# A nanobody against an organoarsenical cleaving enzyme

A glutamate at the end of a strand, just before a glycine-rich loop, marked the binding site on the trivalent organoarsenical cleaving enzyme of *Thermomonospora curvata*. It offered a charge to pair with and a short carbon chain to lie against. All structures and binding outcomes here were predicted, and none was measured.

Target: MSRVQLALRVPDLEASIGFYSKLFGTGPAKVRPGYANFAIAEPPLKLVLIEGAGEDATRLDHLGVEVEDSAQVGHAARRLKESGLATVEENDTACCYAVQDKVWVTGPGGEPWEVYVVKGDADTLAKADDSACCTPRDSGSAGAAVGADCC

Starting nanobody: QVQLQESGGGLVQPGGSLRLSCAASGFLFNRPIMYWVRQAPEKGLEWVSTILRTGNPQYYKDSVKGRFTVSRDNAKNTLYLQMNSLKPEDAAQYYCATYFRGYRPGLYRGQGTQVTVSS

This is the structural model for those sequences.
Amino acid sequence: MSRVQLALRVPDLEASIGFYSKLFGTGPAKVRPGYANFAIAEPPLKLVLIEGAGEDATRLDHLGVEVEDSAQVGHAARRLKESGLATVEENDTACCYAVQDKVWVTGPGGEPWEVYVVKGDADTLAKADDSACCTPRDSGSAGAAVGADCC
Amino acid sequence: QVQLQESGGGLVQPGGSLRLSCAASGFLFNRPIMYWVRQAPEKGLEWVSTILRTGNPQYYKDSVKGRFTVSRDNAKNTLYLQMNSLKPEDAAQYYCATYFRGYRPGLYRGQGTQVTVSS
Repeated sequence: MSRVQLALRVPDLEASIGFYSKLFGTGPAKVRPGYANFAIAEPPLKLVLIEGAGEDATRLDHLGVEVEDSAQVGHAARRLKESGLATVEENDTACCYAVQDKVWVTGPGGEPWEVYVVKGDADTLAKADDSACCTPRDSGSAGAAVGADCC
Repeated sequence: QVQLQESGGGLVQPGGSLRLSCAASGFLFNRPIMYWVRQAPEKGLEWVSTILRTGNPQYYKDSVKGRFTVSRDNAKNTLYLQMNSLKPEDAAQYYCATYFRGYRPGLYRGQGTQVTVSS
């Protein structure tokens, strides 16, 4: 079954994990540096939490629909193009600690939507230029910090 | 300033065990989520394990589930990784890490400790 995705950029990942675990009665399915998600059955919801550097408040990062297989992503991409929307397709891309096929469209208010499938785990922390997604940059040596603003 | 110091690496045979430690200072250790990450030669840095501030829940990459156990002692500001049934694919430089939210937010890690698995 497909489910709607809500991706939030949050100022405090740990606090948000705590709050949303209580709100939905379930703990996160993934917790990674700078990222967590919840697989909520009722309602069918993929809740994604992305930690935003320097943010004082939660904001919408993007929206989506998680589907079951790559054929459903392909069907969505064709339908959206036939409807006259500009699409961006990414296949076998590492995003949010997962390998995904996806199609992006942008709403009239600038709100990004993805229709995507998760194909497996991708646990590598990527540089910003290697991924459009929410993995923090490697800080390198001890005590050094790098911005983690991805996805 | 965040400081992390990993130790306990070494050379083991396949099937062997190691226990890594990470001494932390410069932040309130009992507040952040702590992570173990690793890097094999010519590969990117990859996530291994997560432990929340109270020690639970714990999360593991699939290839180490059942073999690795993360734990923390908040009174001693120390993070641990017990690694059992080690495989050649586990050979890497291992780092403890945390996400720091101050003026320079980002993932911080120490210098690492080397784990070598050879037949």

That glutamate, target Glu51, initially paired with binder Arg101. Numbering is sequential along each chain, and residues belong to the binder unless marked as the target's. Each mutant was built on the best design so far, the template.

## CDR1 and CDR3 around the target's strands

Together, p.Pro32Asn, p.Tyr35Trp and p.Tyr99Val were expected to weaken binding. Tyr35 in CDR1 had hydrogen-bonded to the backbone of target Arg32, and Tyr99 in CDR3 had rested against target Glu51. The mutant could not be placed reliably, so a lost hydroxyl at 35 and reduced bulk at 99 remained only possible causes. The template stood.

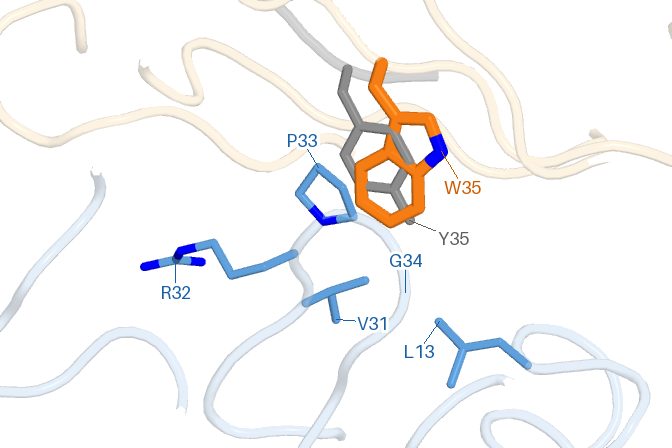
p.Tyr35Trp near target Arg32 and Pro33, with the old side chain gray, the new one orange and target residues blue. Dashes in these pictures mark polar contacts in a single prediction; a bond that most other predictions lack is treated as absent in the text.

When p.Arg31Leu, p.Ile33Val and p.Leu107Trp were introduced, predicted binding was essentially unchanged. The shorter Val33 lost target Val31, while Trp107 in CDR3 added target Val146 and Gly147. The binder shifted and Arg101 lost its salt bridge, so gains and losses may have cancelled. None was kept.

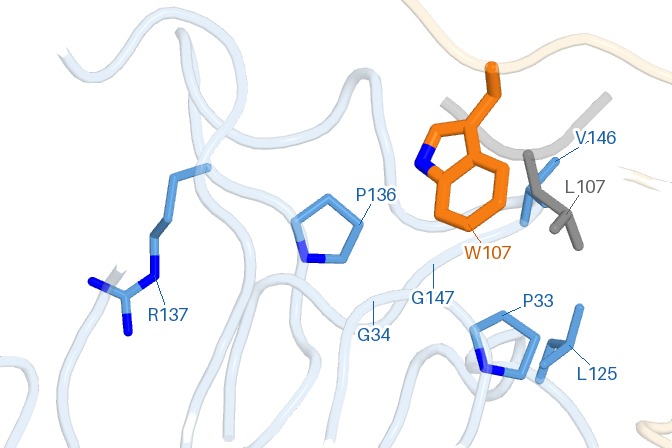
p.Leu107Trp near target Pro33, Val146 and Gly147.

The binder bearing p.Ile33Met, p.Asn56Asp and p.Tyr99Trp outperformed the template in prediction and replaced it. Flexible Met33 gave up target Val31 but spread along the target helix, over Leu13, Glu14 and Ile17. Trp99 kept target Glu51 and extended to target Pro33, Gly34 and Pro136. Position 56 made no lasting contact. Broader nonpolar burial plausibly helped, though no substitution was tested alone.

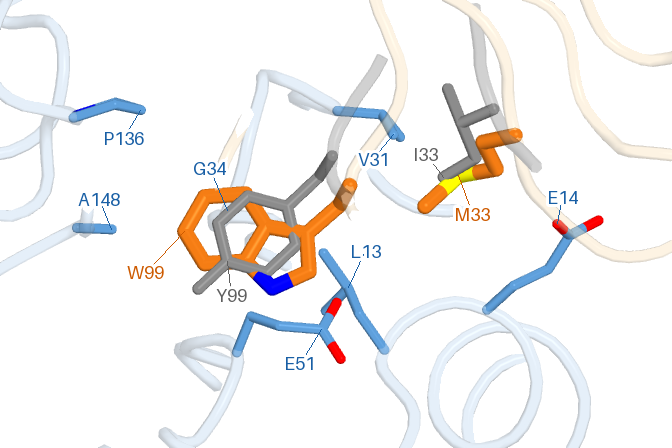
p.Tyr99Trp and p.Ile33Met near target Leu13, Glu14, Glu51 and Pro136.

The substitutions p.Phe100Asn, p.Arg101Lys and p.Pro105Tyr improved modelled binding and were carried forward. Lys101 retained the salt bridge to target Glu51, lost one to target Asp12 and hydrogen-bonded to the backbone of target Pro11. Where proline had met only target Ala53, Tyr105 covered target Glu51 through Ala53 and bonded to the Glu51 backbone. A ring carrying a hydrogen-bond donor seemed to suit this loop. Position 100 stayed out of contact.

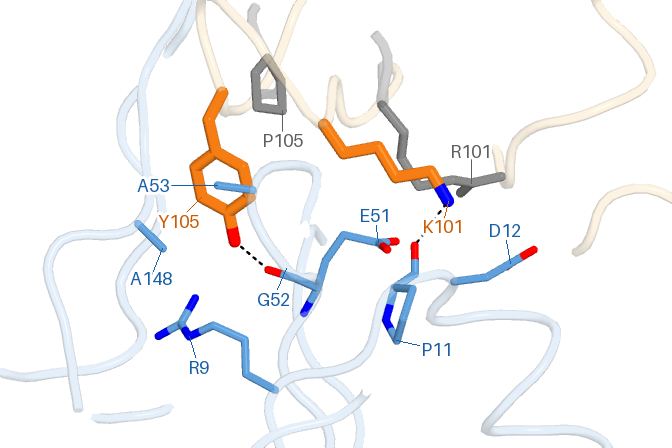
p.Pro105Tyr and p.Arg101Lys near target Pro11, Glu51 and Ala53.

## CDR2 and the middle of CDR3

With p.Leu52Gly, p.Arg104Asn and p.Tyr105Pro, the prediction was steady binding, and the template was retained. Gly52 in CDR2 largely withdrew from target Glu14, and Pro105 held only target Ala53. The binder shifted, giving Met33 and Trp99 extra contacts that may have offset the missing tyrosine.

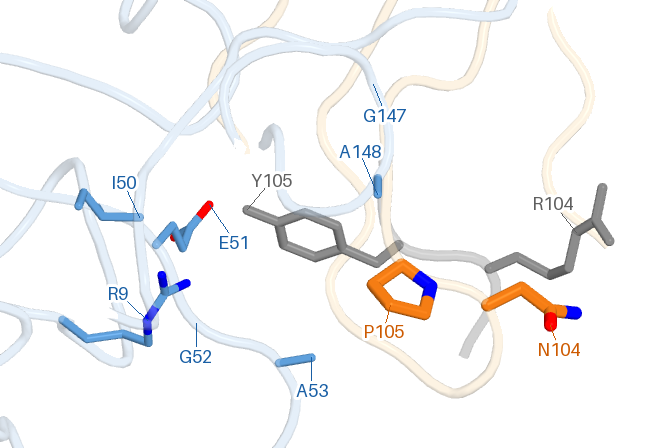
p.Tyr105Pro and p.Arg104Asn near target Glu51, Gly52 and Ala53.

The mutant with p.Gln58Thr, p.Arg104Asn and p.Tyr105Glu, set against the template, was predicted to be weaker and was dropped. Glu105 formed a salt bridge with target Arg9 and, like Asn104, gained backbone hydrogen bonds. However, position 105 left target Glu51, and Met33 left target Ile17. The new polar bonds perhaps failed to repay the cost of stripping water from a carboxylate.

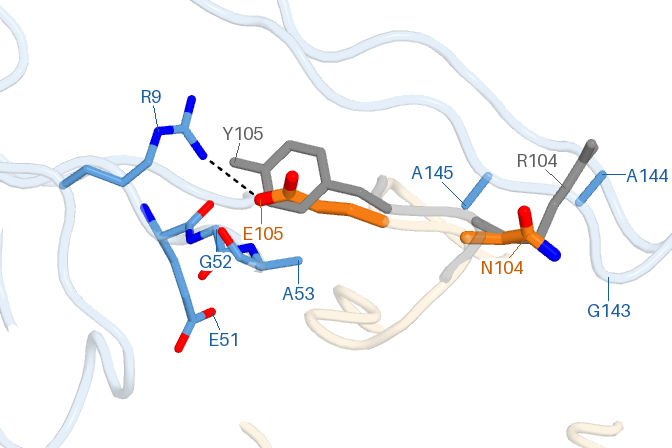
p.Tyr105Glu and p.Arg104Asn near target Arg9, Glu51 and Ala145.

The combination of p.Leu52Gly, p.Gln58Thr and p.Tyr103Pro was expected to improve binding and became the template. Gly52 only grazed target Glu14, which leucine had lain against, and positions 58 and 103 had no lasting contact before or after. The contacts did not explain the gain; glycine and proline may have altered the loops' preferred shapes.

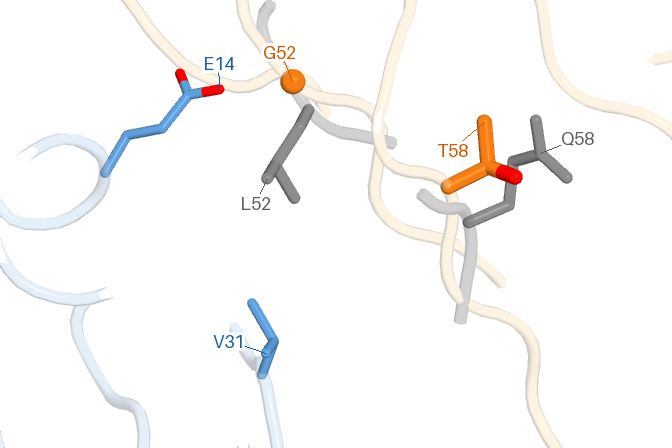
p.Leu52Gly and p.Gln58Thr with target Glu14 and Val31.

## The face formed by the three loops

When p.Met33Ser, p.Thr50Trp and p.Tyr105Lys were introduced, predicted binding was greatly weakened, and the mutant was discarded. No dependable arrangement emerged. Serine probably could not span the target helix, tryptophan lacked the hydroxyl with which Thr50 could bond to the backbone of target Val31, and lysine may have been repelled by target Arg9, by then a partner of Tyr105.

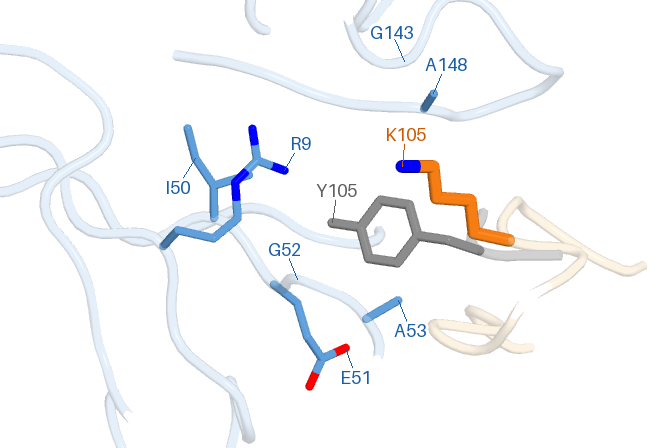
p.Tyr105Lys near target Arg9 and Glu51.

The binder bearing p.Pro32Val, p.Pro57Lys and p.Tyr105Gln slightly underperformed the template in prediction and was set aside. Positions 32 and 57 were peripheral. Gln105 preserved the bond to the backbone of target Glu51 but lost the ring's packing and the bond to target Arg9, while Lys101 lost its salt bridge. Hydrogen bonding apparently supplied only part of tyrosine's contribution.

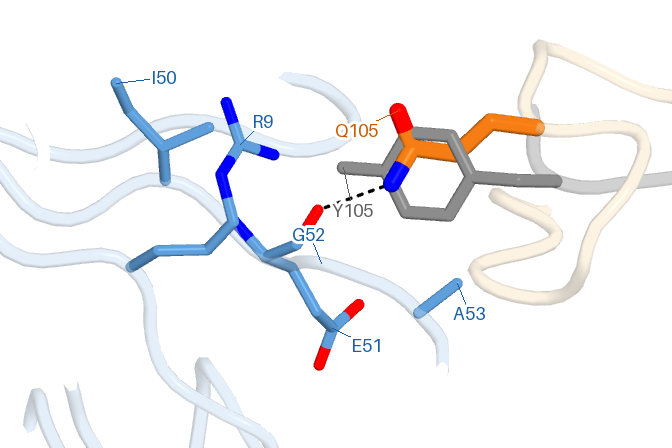
p.Tyr105Gln near target Arg9, Glu51 and Gly52.

The substitutions p.Lys101Arg, p.Arg104Asn and p.Tyr105Pro weakened modelled binding and were not kept. Arg101 still bonded to target Pro11 but made no salt bridge with target Glu51, and Pro105 lost target Arg9 and Glu51. A poorer grip on that glutamate was a plausible cause.

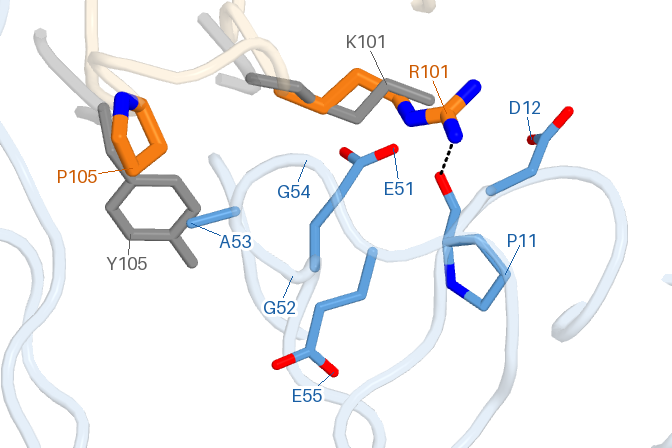
p.Lys101Arg and p.Tyr105Pro near target Pro11, Glu51 and Gly54.

With p.Met33Trp, p.Tyr35Leu and p.Tyr108Gln, the prediction was far looser binding, so the template stood. The complex was too uncertain to show new contacts. A rigid indole may have crowded the target helix, and leucine may have covered target Arg32 and Pro33 less well than Tyr35. Tyr108 had only brushed the target.

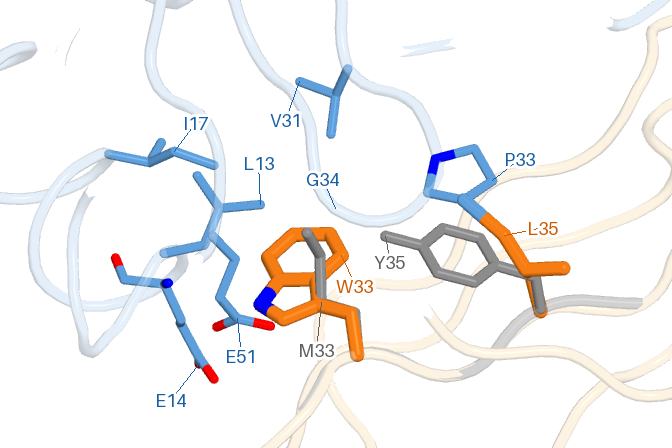
p.Met33Trp and p.Tyr35Leu, with the binders superimposed, near target Leu13, Ile17 and Pro33.

The mutant with p.Pro57Asp, p.Lys101Arg and p.Tyr105Pro was computed to be slightly weaker than the template, which remained. Asp57 brought a like charge near target Glu14, and Pro105 again lacked tyrosine's reach. This time Arg101 paired with target Asp12 and Glu51, which may have limited the loss.

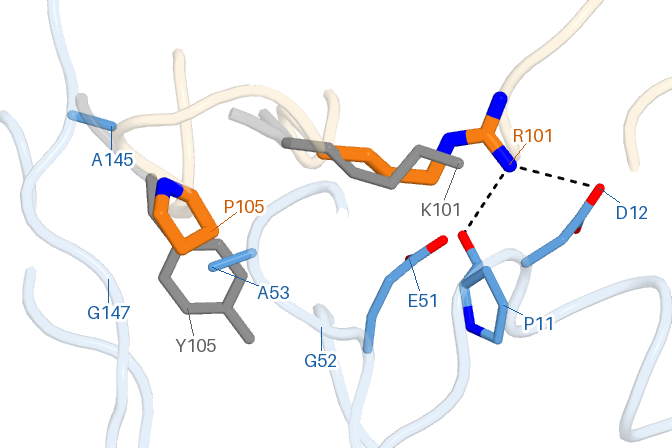
p.Lys101Arg and p.Tyr105Pro near target Asp12, Glu51 and Ala53.

## The target helix and its acidic neighbours

Restoring starting residues through p.Met33Ile, p.Trp99Tyr and p.Lys101Arg was expected to weaken binding greatly, and the template stayed. In a shifted complex, Ile33 lost target Leu13 and Ile17, Tyr99 lost target Pro136, and Arg101 turned from target Glu51 to Glu14. This supported the earlier substitutions as a group.

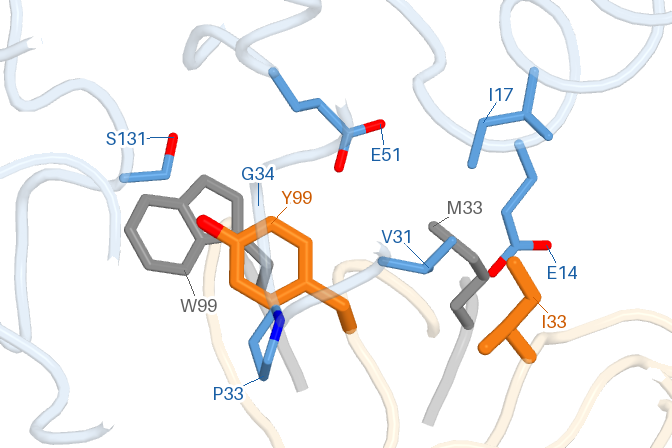
p.Trp99Tyr and p.Met33Ile near target Glu14, Ile17, Pro33 and Glu51.

When p.Arg53Trp, p.Tyr59Met and p.Arg104His were introduced, predicted binding fell sharply, and none was adopted. Arg53 in CDR2 had formed salt bridges with target Asp12 and Glu14, whereas Trp53 found no lasting partner. Met59 retained target Pro28 and Val31, and His104 reached target Ser139, but the binder moved and Trp99 left target Glu51. The lost charge pairing seemed the likeliest cause, although it was not isolated.

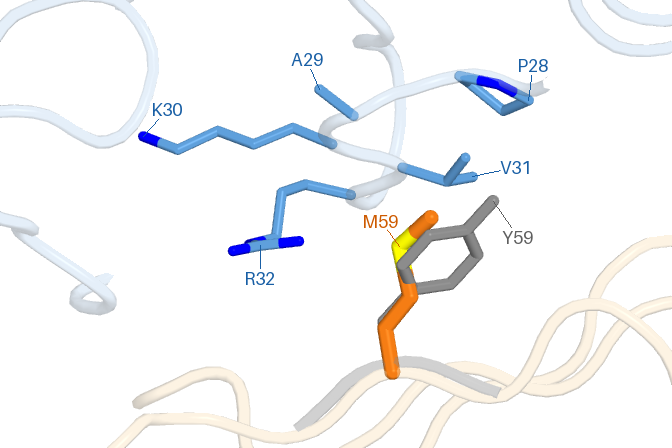
p.Tyr59Met, with the binders superimposed, near target Pro28, Lys30 and Val31.

## The whole interface

The best design carried p.Ile33Met, p.Leu52Gly, p.Asn56Asp, p.Gln58Thr, p.Tyr99Trp, p.Phe100Asn, p.Arg101Lys, p.Tyr103Pro and p.Pro105Tyr. It was predicted to bind far better than the start, through a confidently modelled interface.

Final nanobody: QVQLQESGGGLVQPGGSLRLSCAASGFLFNRPMMYWVRQAPEKGLEWVSTIGRTGDPTYYKDSVKGRFTVSRDNAKNTLYLQMNSLKPEDAAQYYCATWNKGPRYGLYRGQGTQVTVSS

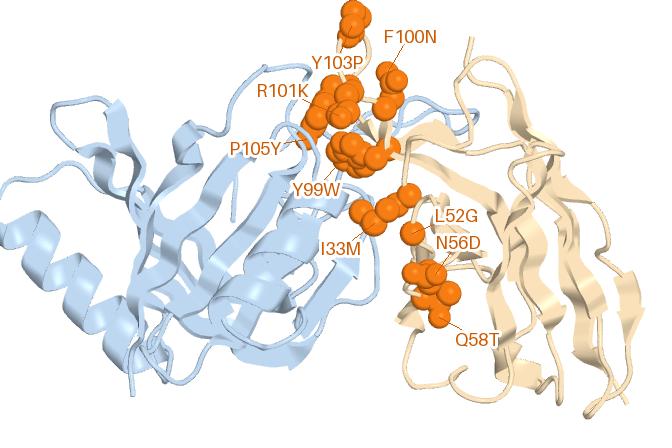
The final complex, with the target pale blue, the binder pale orange and side chains that differ from the start as orange spheres.

The predictions favored a flexible nonpolar side chain at 33 against the target helix, a broad aromatic at 99, and positive charges at 53, facing target Asp12 and Glu14, and at 101, preferably lysine, facing target Glu51. They generally favored tyrosine at 105, although one combination tolerated proline. Tyr35 and Thr50 held the target stretch from Val31 to Pro33.

They disfavored combinations that put very small or very bulky residues at 33, replaced Tyr35, enlarged Thr50, charged position 105 or removed Arg53. Because substitutions always came in groups, each positional preference remained an inference.